# Mutating an antibody Fv against a phage head-tail joining protein

The starting design is an antibody Fv with no reliably predicted position on its target, a phage head-tail joining protein from Sphingomonas. All structures and outcomes here are computed, with no experiment behind them.

Target: MTVSAGELRHRIDIVRSAKTPTGRGGFTETVATIAGNVAAKVEGLTGTEAVKEKVLRGVRVYRLTIRWRPGILTSDRISYSGDPEPLNIRSAVDLDGRRRWLVIHADTEA

Starting design: VH: QVQLVQSGAEVKKPGSSVKVSCKVSGGSLSKNPVNWVRQAPGQGLEWMGRILRIFGVINYAQKFQGRVTITADESTSTAYMELSSLRSEDTAVYYCARRDEGAALSIWGQGTMVTVSS VL: DIQMTQSPSSLSASVGDRVTITCQASQDIDIGLNWYQHKPGKAPNLLISDASSLHTGVPSRFSGSGSGTHFTFTISSLQPEDIATYYCQHEAYGETITFGQGTKLEIK

Structure prediction before any mutation:
């Protein structure tokens, strides 16, 4: 898979939630931006058997390609203006092991 | 197509607060950060903070930490900036701004003049 | 925080002149620098994003270049309507925004 910088036409924000104990038996949830204004190629997926099952349940599935970076977790979420809902990251993989491109699979399933 | 329409000019006394609104039309309030920028007379542009509403992430410039509160109401598609403990130095035009396709602030509100005087 | 230093603070030039403004970042920001025009009584106007990309509808006499810590903004042939203050700007990972102090451009 070859990726060019001109294909990264969208901007996304990647965020992380953390729960901090309050000391009163509960938690405070904080949300921080891990990476903002990230240039991304965003592709809706419909073609595989696994993706098709999610689509039939109303789940939208995306492949997002960004410049490689460390520190993206599968617990992170994405804001993408082309979808009304948060995207939940399912995987983030160095495309070819050369630390140039990171390919993220995410969907709208909570 | 996306437009930011701000509330009208205000005159305030020192020590009071002001709350400026920014209505987003033609696009989503929640999925792109809304930024607040001001310019006092004879001064440069000064970023105050931002909100990414979909996740409730808010960032404030250190200078304004403790005096500024940025919020958003999804049901009215409106972001708000409230600045408390006003001083004469807070006299400025206040803008909301956001990105569209790129990272840069390509969409700006018309500005809201806030005058702080006794 | 990343600081942005513009040079010069102000300048005067004649219609038709080539005008150059520079911006220096305190850290390497790759190409993450934008240029804005701000005229009195109007909202700021985006001219150039990502160091060199001309924003839609911006006249071709405006250009930008640079990467890392040194950036240049150029007006190839100054027009009367280019009287404004010009700002460089960087956004650190979508968390904070920094503007340069501005360059006031006047026409003789």
């Amino acid at each position: 898979m070859t990726v060019s910088a001109g294909e990264l036409r969208h901007r996304i924000d990647i965020v992380r939630s953390a729960k901090t104990p309050t000391g009163r038996g509960g938690f405070t949830e904080t949300v921080a931006t891990i990476a903002g204004n990230v240039a991304a190629k965003v592709e809706g997926l419909t073609g595989t058997e696994a993706v098709k099952e999610k689509v039939l349940r109303g789940v939208r599935v995306y492949r997002l390609t960004i410049r490689w970076r460390p520190g993206i977790l599968t617990s992170d979420r994405i804001s993408y203006s082309g979808d009304p809902e948060p995207l939940n990251i399912r995987s983030a993989v160095d495309l070819d092991g050369r630390r140039r491109w990171l390919v993220i699979h995410a969907d709208t399933e909570a | 197509q996306v437009q930011l329409v701000q509330s009208g000019a205000e005159v305030k006394k020192p020590g009071s607060s002001v709350k400026v609104s920014c209505k987003v039309s033609g696009g989503s309030l929640s999925k792109n950060p809304v930024n607040w920028v001001r310019q006092a007379p004879g001064q440069g542009l000064e970023w105050m903070g931002r909100i990414l509403r979909i996740f409730g992430v808010i960032n404030y410039a250190q200078k304004f930490q403790g005096r500024v509160t940025i919020t958003a109401d999804e049901s009215t598609s409106t972001a708000y900036m409230e600045l408390s403990s006003l001083r004469s130095e807070d006299t400025a035009v206040y803008y909301c701004a956001r990105r569209d396709e790129g990272a840069a602030l390509s969409i700006w509100g018309q500005g809201t003049m806030v005058t702080v005087s006794s | 925080d990343i600081q942005m230093t513009q040079s010069p603070s102000s300048l005067s030039a004649s219609v038709g002149d080539r005008v150059t403004i520079t911006c220096q970042a305190s850290q390497d920001i790759d190409i993450g620098l934008n240029w804005y025009q701000h005229k009195p009584g109007k909202a700021p106007n985006l001219l150039i994003s990502d160091a060199s990309s001309l924003h839609t509808g911006v006249p071709s006499r405006f250009s930008g270049s640079g990467s890392g810590t040194h950036f240049t903004f150029t007006i190839s042939s100054l027009q009367p309507e280019d009287i404004a203050t010009y700002y460089c700007q960087h956004e650190a990972y979508g968390e904070t925004i920094t503007f340069g102090q501005g360059t006031k451009l006047e026409i003789k």

Numbering is sequential along each chain. The reference means the best design so far.

## Trial 1

Per the model, heavy-chain G to F at position 102 with A to S at 104 probably enhances recognition. The Fv now settles into place, with F102's backbone hydrogen-bonding to target R11 and S104 grazing target N37. Replacing glycine may steady CDR-H3, though neither mutation is tested alone. This becomes the reference.

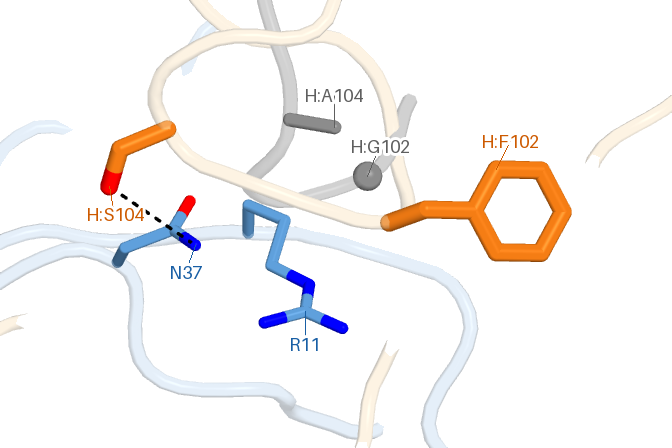
Heavy-chain G to F at 102 and A to S at 104 near target R11 and N37, with old side chains gray, new ones orange and target residues blue. Here and below, any dashes link polar atoms that lie close in one sampled model; some don't hold up in repeat predictions, and the text doesn't count them.

## Trial 2

Scoring heavy-chain F to K at position 55 with light-chain D to K at 50 suggests far poorer binding. In the reference, F55 rests on target V15, R77, I78, S79 and P86, while D50 forms a salt bridge with target R11. The variant has no dependable placement, plausibly because one lysine meets a largely nonpolar patch and the other a like charge.

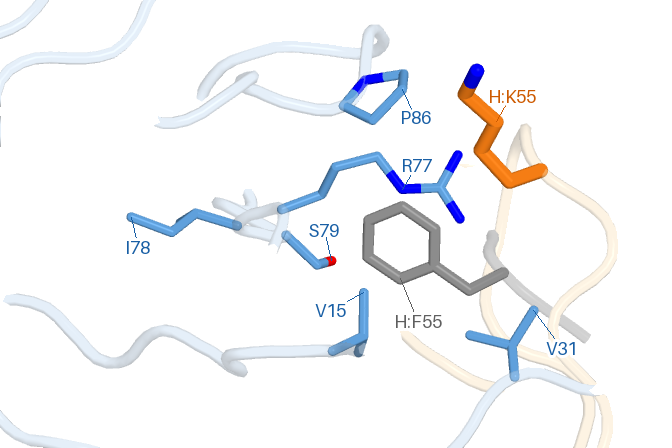
Heavy-chain F to K at 55 near target V15, I78 and P86.

## Trial 3

With heavy-chain R to W at position 99 and light-chain G to P at 94, predicted affinity falls sharply. R99 lies against target R11, pairs with D13 and hydrogen-bonds to N37; G94 only brushes target T33 and G36. Docking becomes uncertain, perhaps because tryptophan cannot replace the salt bridge and proline constrains CDR-L3.

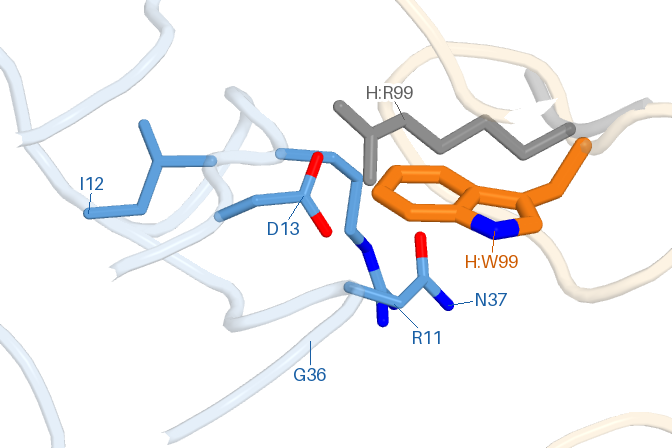
Heavy-chain R to W at 99, overlaid on the reference pose near target R11, D13 and N37.

## Trial 4

Per the model, heavy-chain F to W at position 55 with R to F at 99 probably impairs recognition severely. No clear pose emerges. Phenylalanine removes the charge facing target D13, and tryptophan may be too bulky for the patch around target V15.

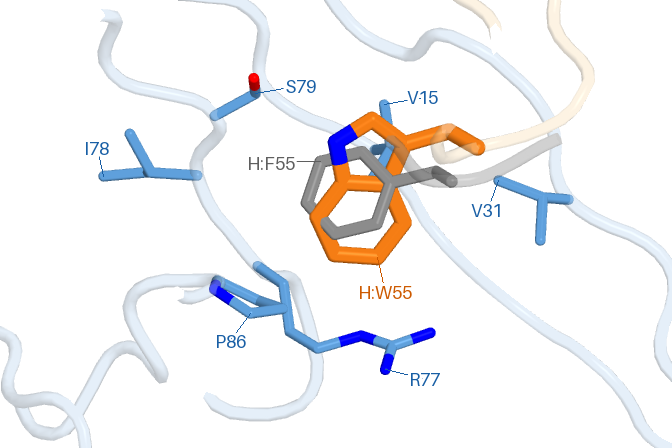
Heavy-chain F to W at 55 near target V15 and P86.

## Trial 5

Scoring heavy-chain P to V at position 33 with S to E at 104 suggests poorer binding. In the reference, P33 touches target D13 and S104 skims N37; the variant cannot be placed reliably. Losing proline may loosen CDR-H1, and glutamate may add unwelcome charge near that acidic site.

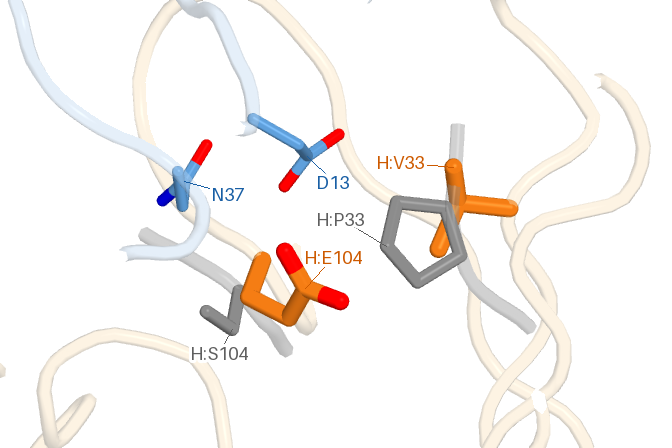
Heavy-chain P to V at 33 and S to E at 104 near target D13 and N37.

## Trial 6

With heavy-chain V to W at position 57 and E to W at 101, modelled affinity drops steeply. V57 normally contacts target V31, and E101's backbone bonds to target R11. Two large rings may crowd these sites, which would explain the unsettled pose.

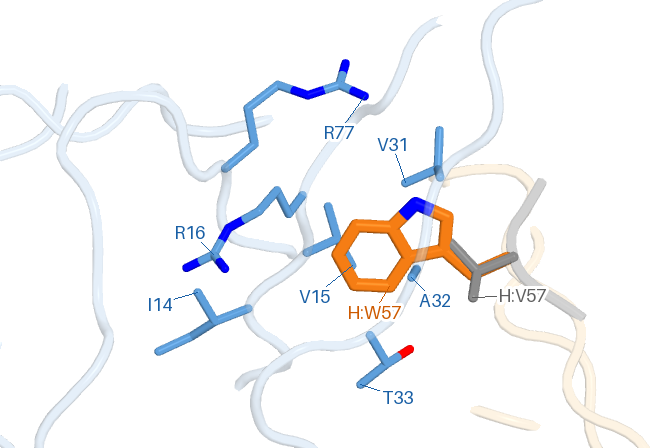
Heavy-chain V to W at 57, overlaid on the reference pose near target V15 and V31.

## Trial 7

Per the model, heavy-chain N to P at position 32, E to M at 101, A to Q at 103 and S to G at 104 probably leave recognition about intact. M101 trades the backbone bond to target R11 for packing against H10, Y80, S81 and G82. Position 32 still grazes target S81, while 103 and 104 leave N37. Heavy-chain F102 also loses its bond to target R11, but heavy-chain N59 gains one to target T33. These exchanges seem to cancel, and the reference stands.

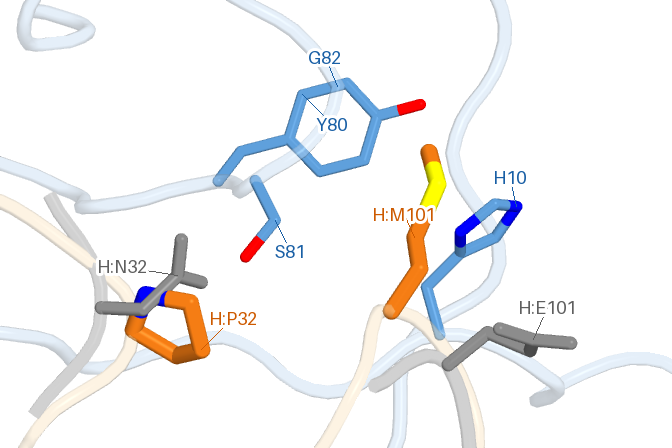
Heavy-chain E to M at 101 and N to P at 32 near target H10 and S81, with the reference overlaid on the new pose.

## Trial 8

Scoring heavy-chain R to Y at position 99 with light-chain E to R at 95 suggests much poorer binding. Tyrosine cannot form the salt bridge to target D13, and the charge beside target T33 is reversed. Either could explain why no convincing pose remains.

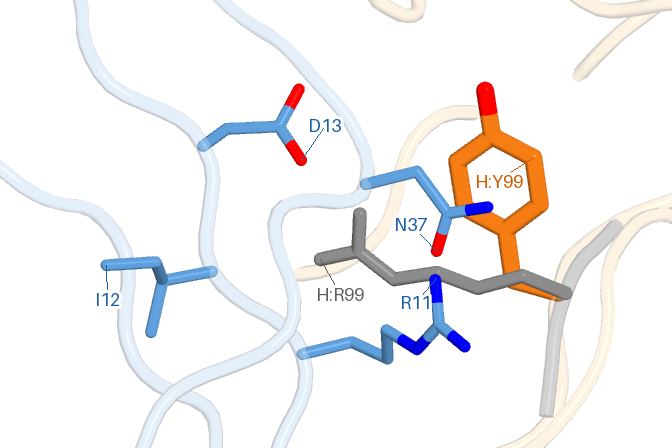
Heavy-chain R to Y at 99 near target R11, D13 and N37.

## Trial 9

With heavy-chain K to R at position 31, V to I at 34 and F to I at 55, plus light-chain G to N at 32, predicted affinity rises greatly. R31 keeps the hydrogen bond to target S81's backbone, drops those to S79 and D83, and adds packing against P84. I55 still covers target V15, S79 and P86, so a ring appears unnecessary. I34 and N32 make no lasting target contact.

Elsewhere, heavy-chain N59 bonds to target T33 and heavy-chain F102 reaches target R9. No single mutation can be credited, and all four enter the reference.

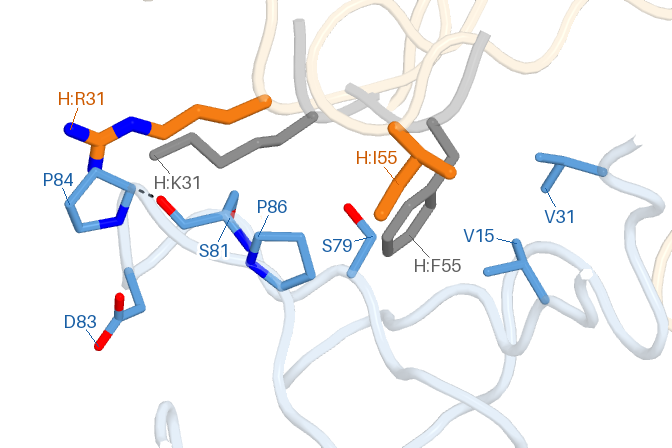
Heavy-chain K to R at 31 and F to I at 55 near target V15, S81 and P84.

## Trial 10

Per the model, heavy-chain R to V at position 31, R to Q at 50 and E to Q at 101, plus light-chain A to V at 92, probably impair recognition. V31 bonds to target S79 instead of S81, Q50 loses a faint touch on target T33, and Q101's backbone bonds to target R11.

The cost may lie in the light chain: V92 exchanges a backbone bond to target R69 for packing against G36, and light-chain D30 and I31 both release target R67.

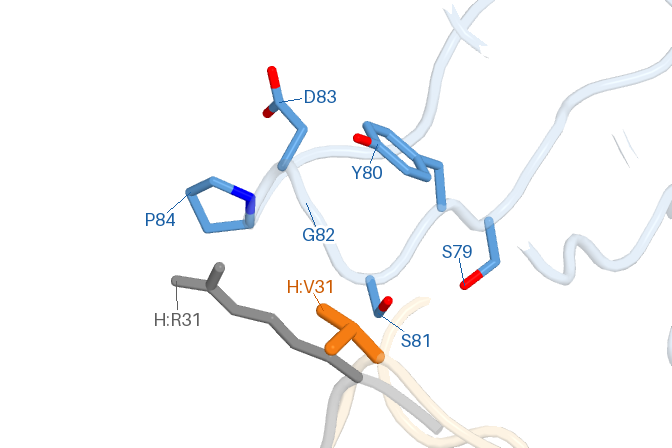
Heavy-chain R to V at 31 near target S79, S81 and P84.

## Trial 11

Scoring heavy-chain L to I at position 52 with light-chain T to S at 96 suggests better binding. Position 52 still sits against target D13, and 96 stays off the target, so direct contacts explain little. The Fv may seat more snugly: heavy-chain I54 gains target S79 and P86, heavy-chain I55 gains target R77, and light-chain E91 no longer approaches the like-charged target D13. This becomes the reference.

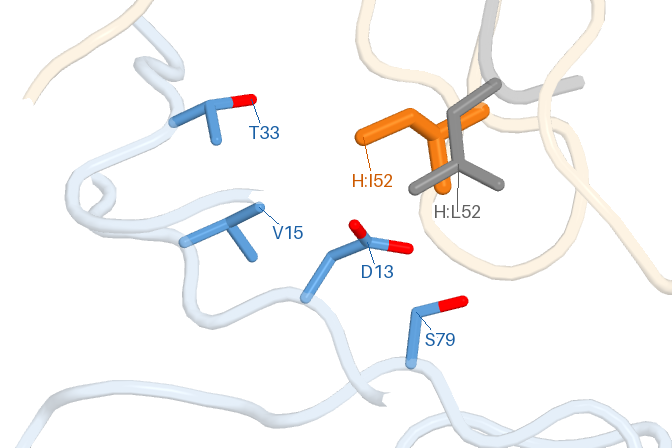
Heavy-chain L to I at 52 near target D13 and V15.

## Trial 12

With heavy-chain R to Q at position 31 and A to R at 103, plus light-chain D to Y at 50 and E to I at 95, expected affinity plunges. In the reference, R31 holds target S81 and E95 lies along target A32 and T33. The variant's placement is unresolved, possibly because target R11 loses its acidic partner, D50, while gaining an arginine neighbor at 103.

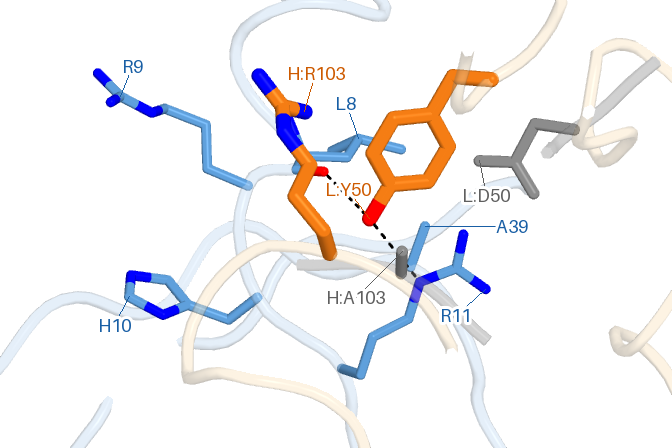
Light-chain D to Y at 50 and heavy-chain A to R at 103 near target R9 and R11.

## Trial 13

Per the model, heavy-chain V to I at position 57, R to T at 99, E to G at 101 and A to F at 103 probably weaken recognition greatly. Docking is again uncertain. The side chains bonding to target D13 and S81 are gone, which likely matters more than the added bulk beside target V31, R11 and N37.

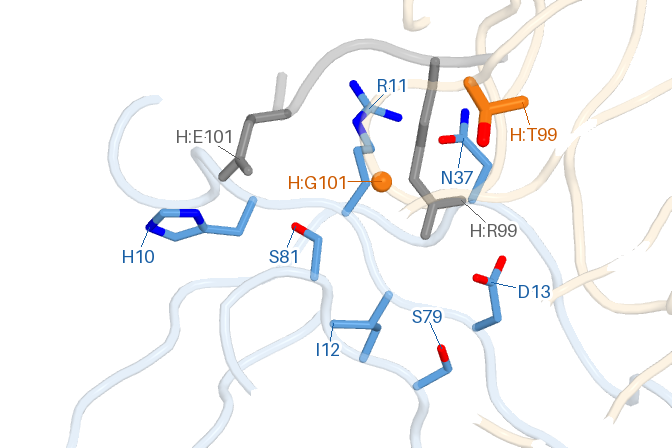
Heavy-chain R to T at 99 and E to G at 101, overlaid on the reference pose near target D13 and S81.

## Trial 14

Scoring heavy-chain L to F at position 29 with R to L at 53 suggests essentially unchanged binding. Neither position steadily contacts the target before or after, which probably explains the tolerance. The reference stands.

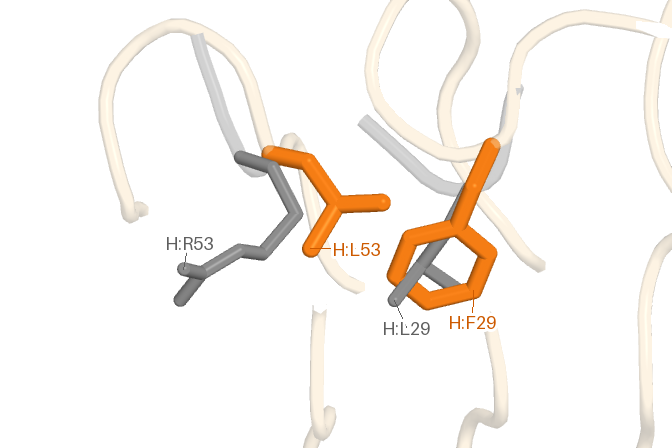
Heavy-chain L to F at 29 and R to L at 53, with no target residue close enough to draw.

## Trial 15

With heavy-chain N to W at position 32 and I to T at 55, predicted affinity falls sharply. N32 only skims target S81, where tryptophan may not fit. Threonine is smaller and more polar than I55 and probably covers target V15, I78 and P86 poorly. No trustworthy pose remains.

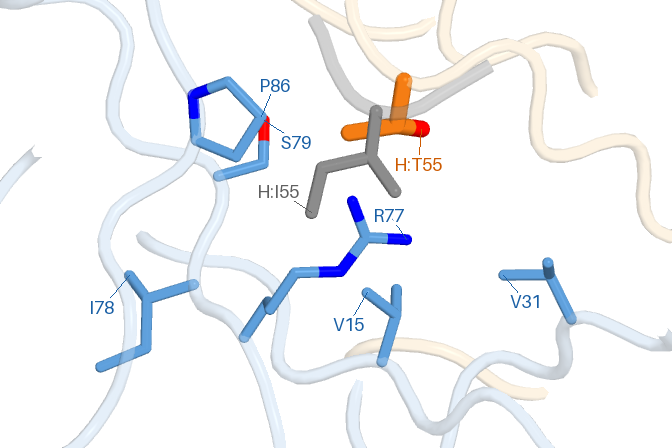
Heavy-chain I to T at 55, overlaid on the reference pose near target V15, I78 and P86.

## What this target wants

The best design combines trials 1, 9 and 11. It is predicted to bind far better than the start, with moderate confidence in its interface.

Final design: VH: QVQLVQSGAEVKKPGSSVKVSCKVSGGSLSRNPINWVRQAPGQGLEWMGRIIRIIGVINYAQKFQGRVTITADESTSTAYMELSSLRSEDTAVYYCARRDEFASLSIWGQGTMVTVSS VL: DIQMTQSPSSLSASVGDRVTITCQASQDIDINLNWYQHKPGKAPNLLISDASSLHTGVPSRFSGSGSGTHFTFTISSLQPEDIATYYCQHEAYGESITFGQGTKLEIK

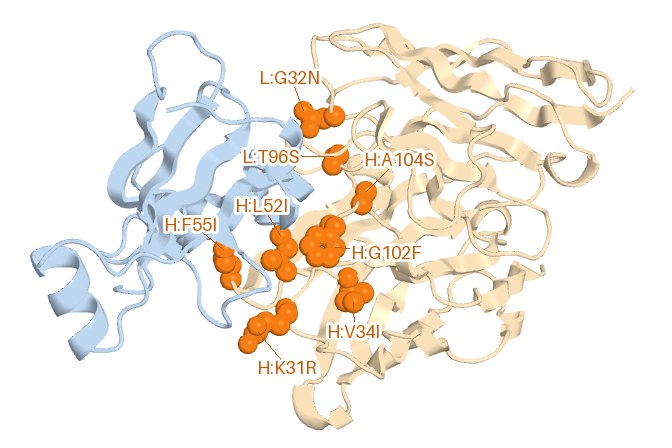
The final complex, target pale blue and binder pale orange, with mutated side chains as orange spheres.

The predictions favor complementary charges: heavy-chain R99 against target D13, and light-chain D50 and D30 against target R11 and R67. They also favor medium-sized hydrophobic side chains at heavy-chain 52, 54, 55 and 57, covering the surface around target V15, V31 and P86.

Around these, heavy-chain R31 and E101 hydrogen-bond to target S81, although E101 appears replaceable, and heavy-chain F102 lies against target R9. Light-chain 91, 94 and 95 pair their backbones with the target strand from T33 to G36, so loop shape probably matters there.

Avoid removing the salt bridges, putting polar or oversized residues at heavy-chain 55, or crowding the interface with tryptophan. Each warning is inferred from mutations made in combination.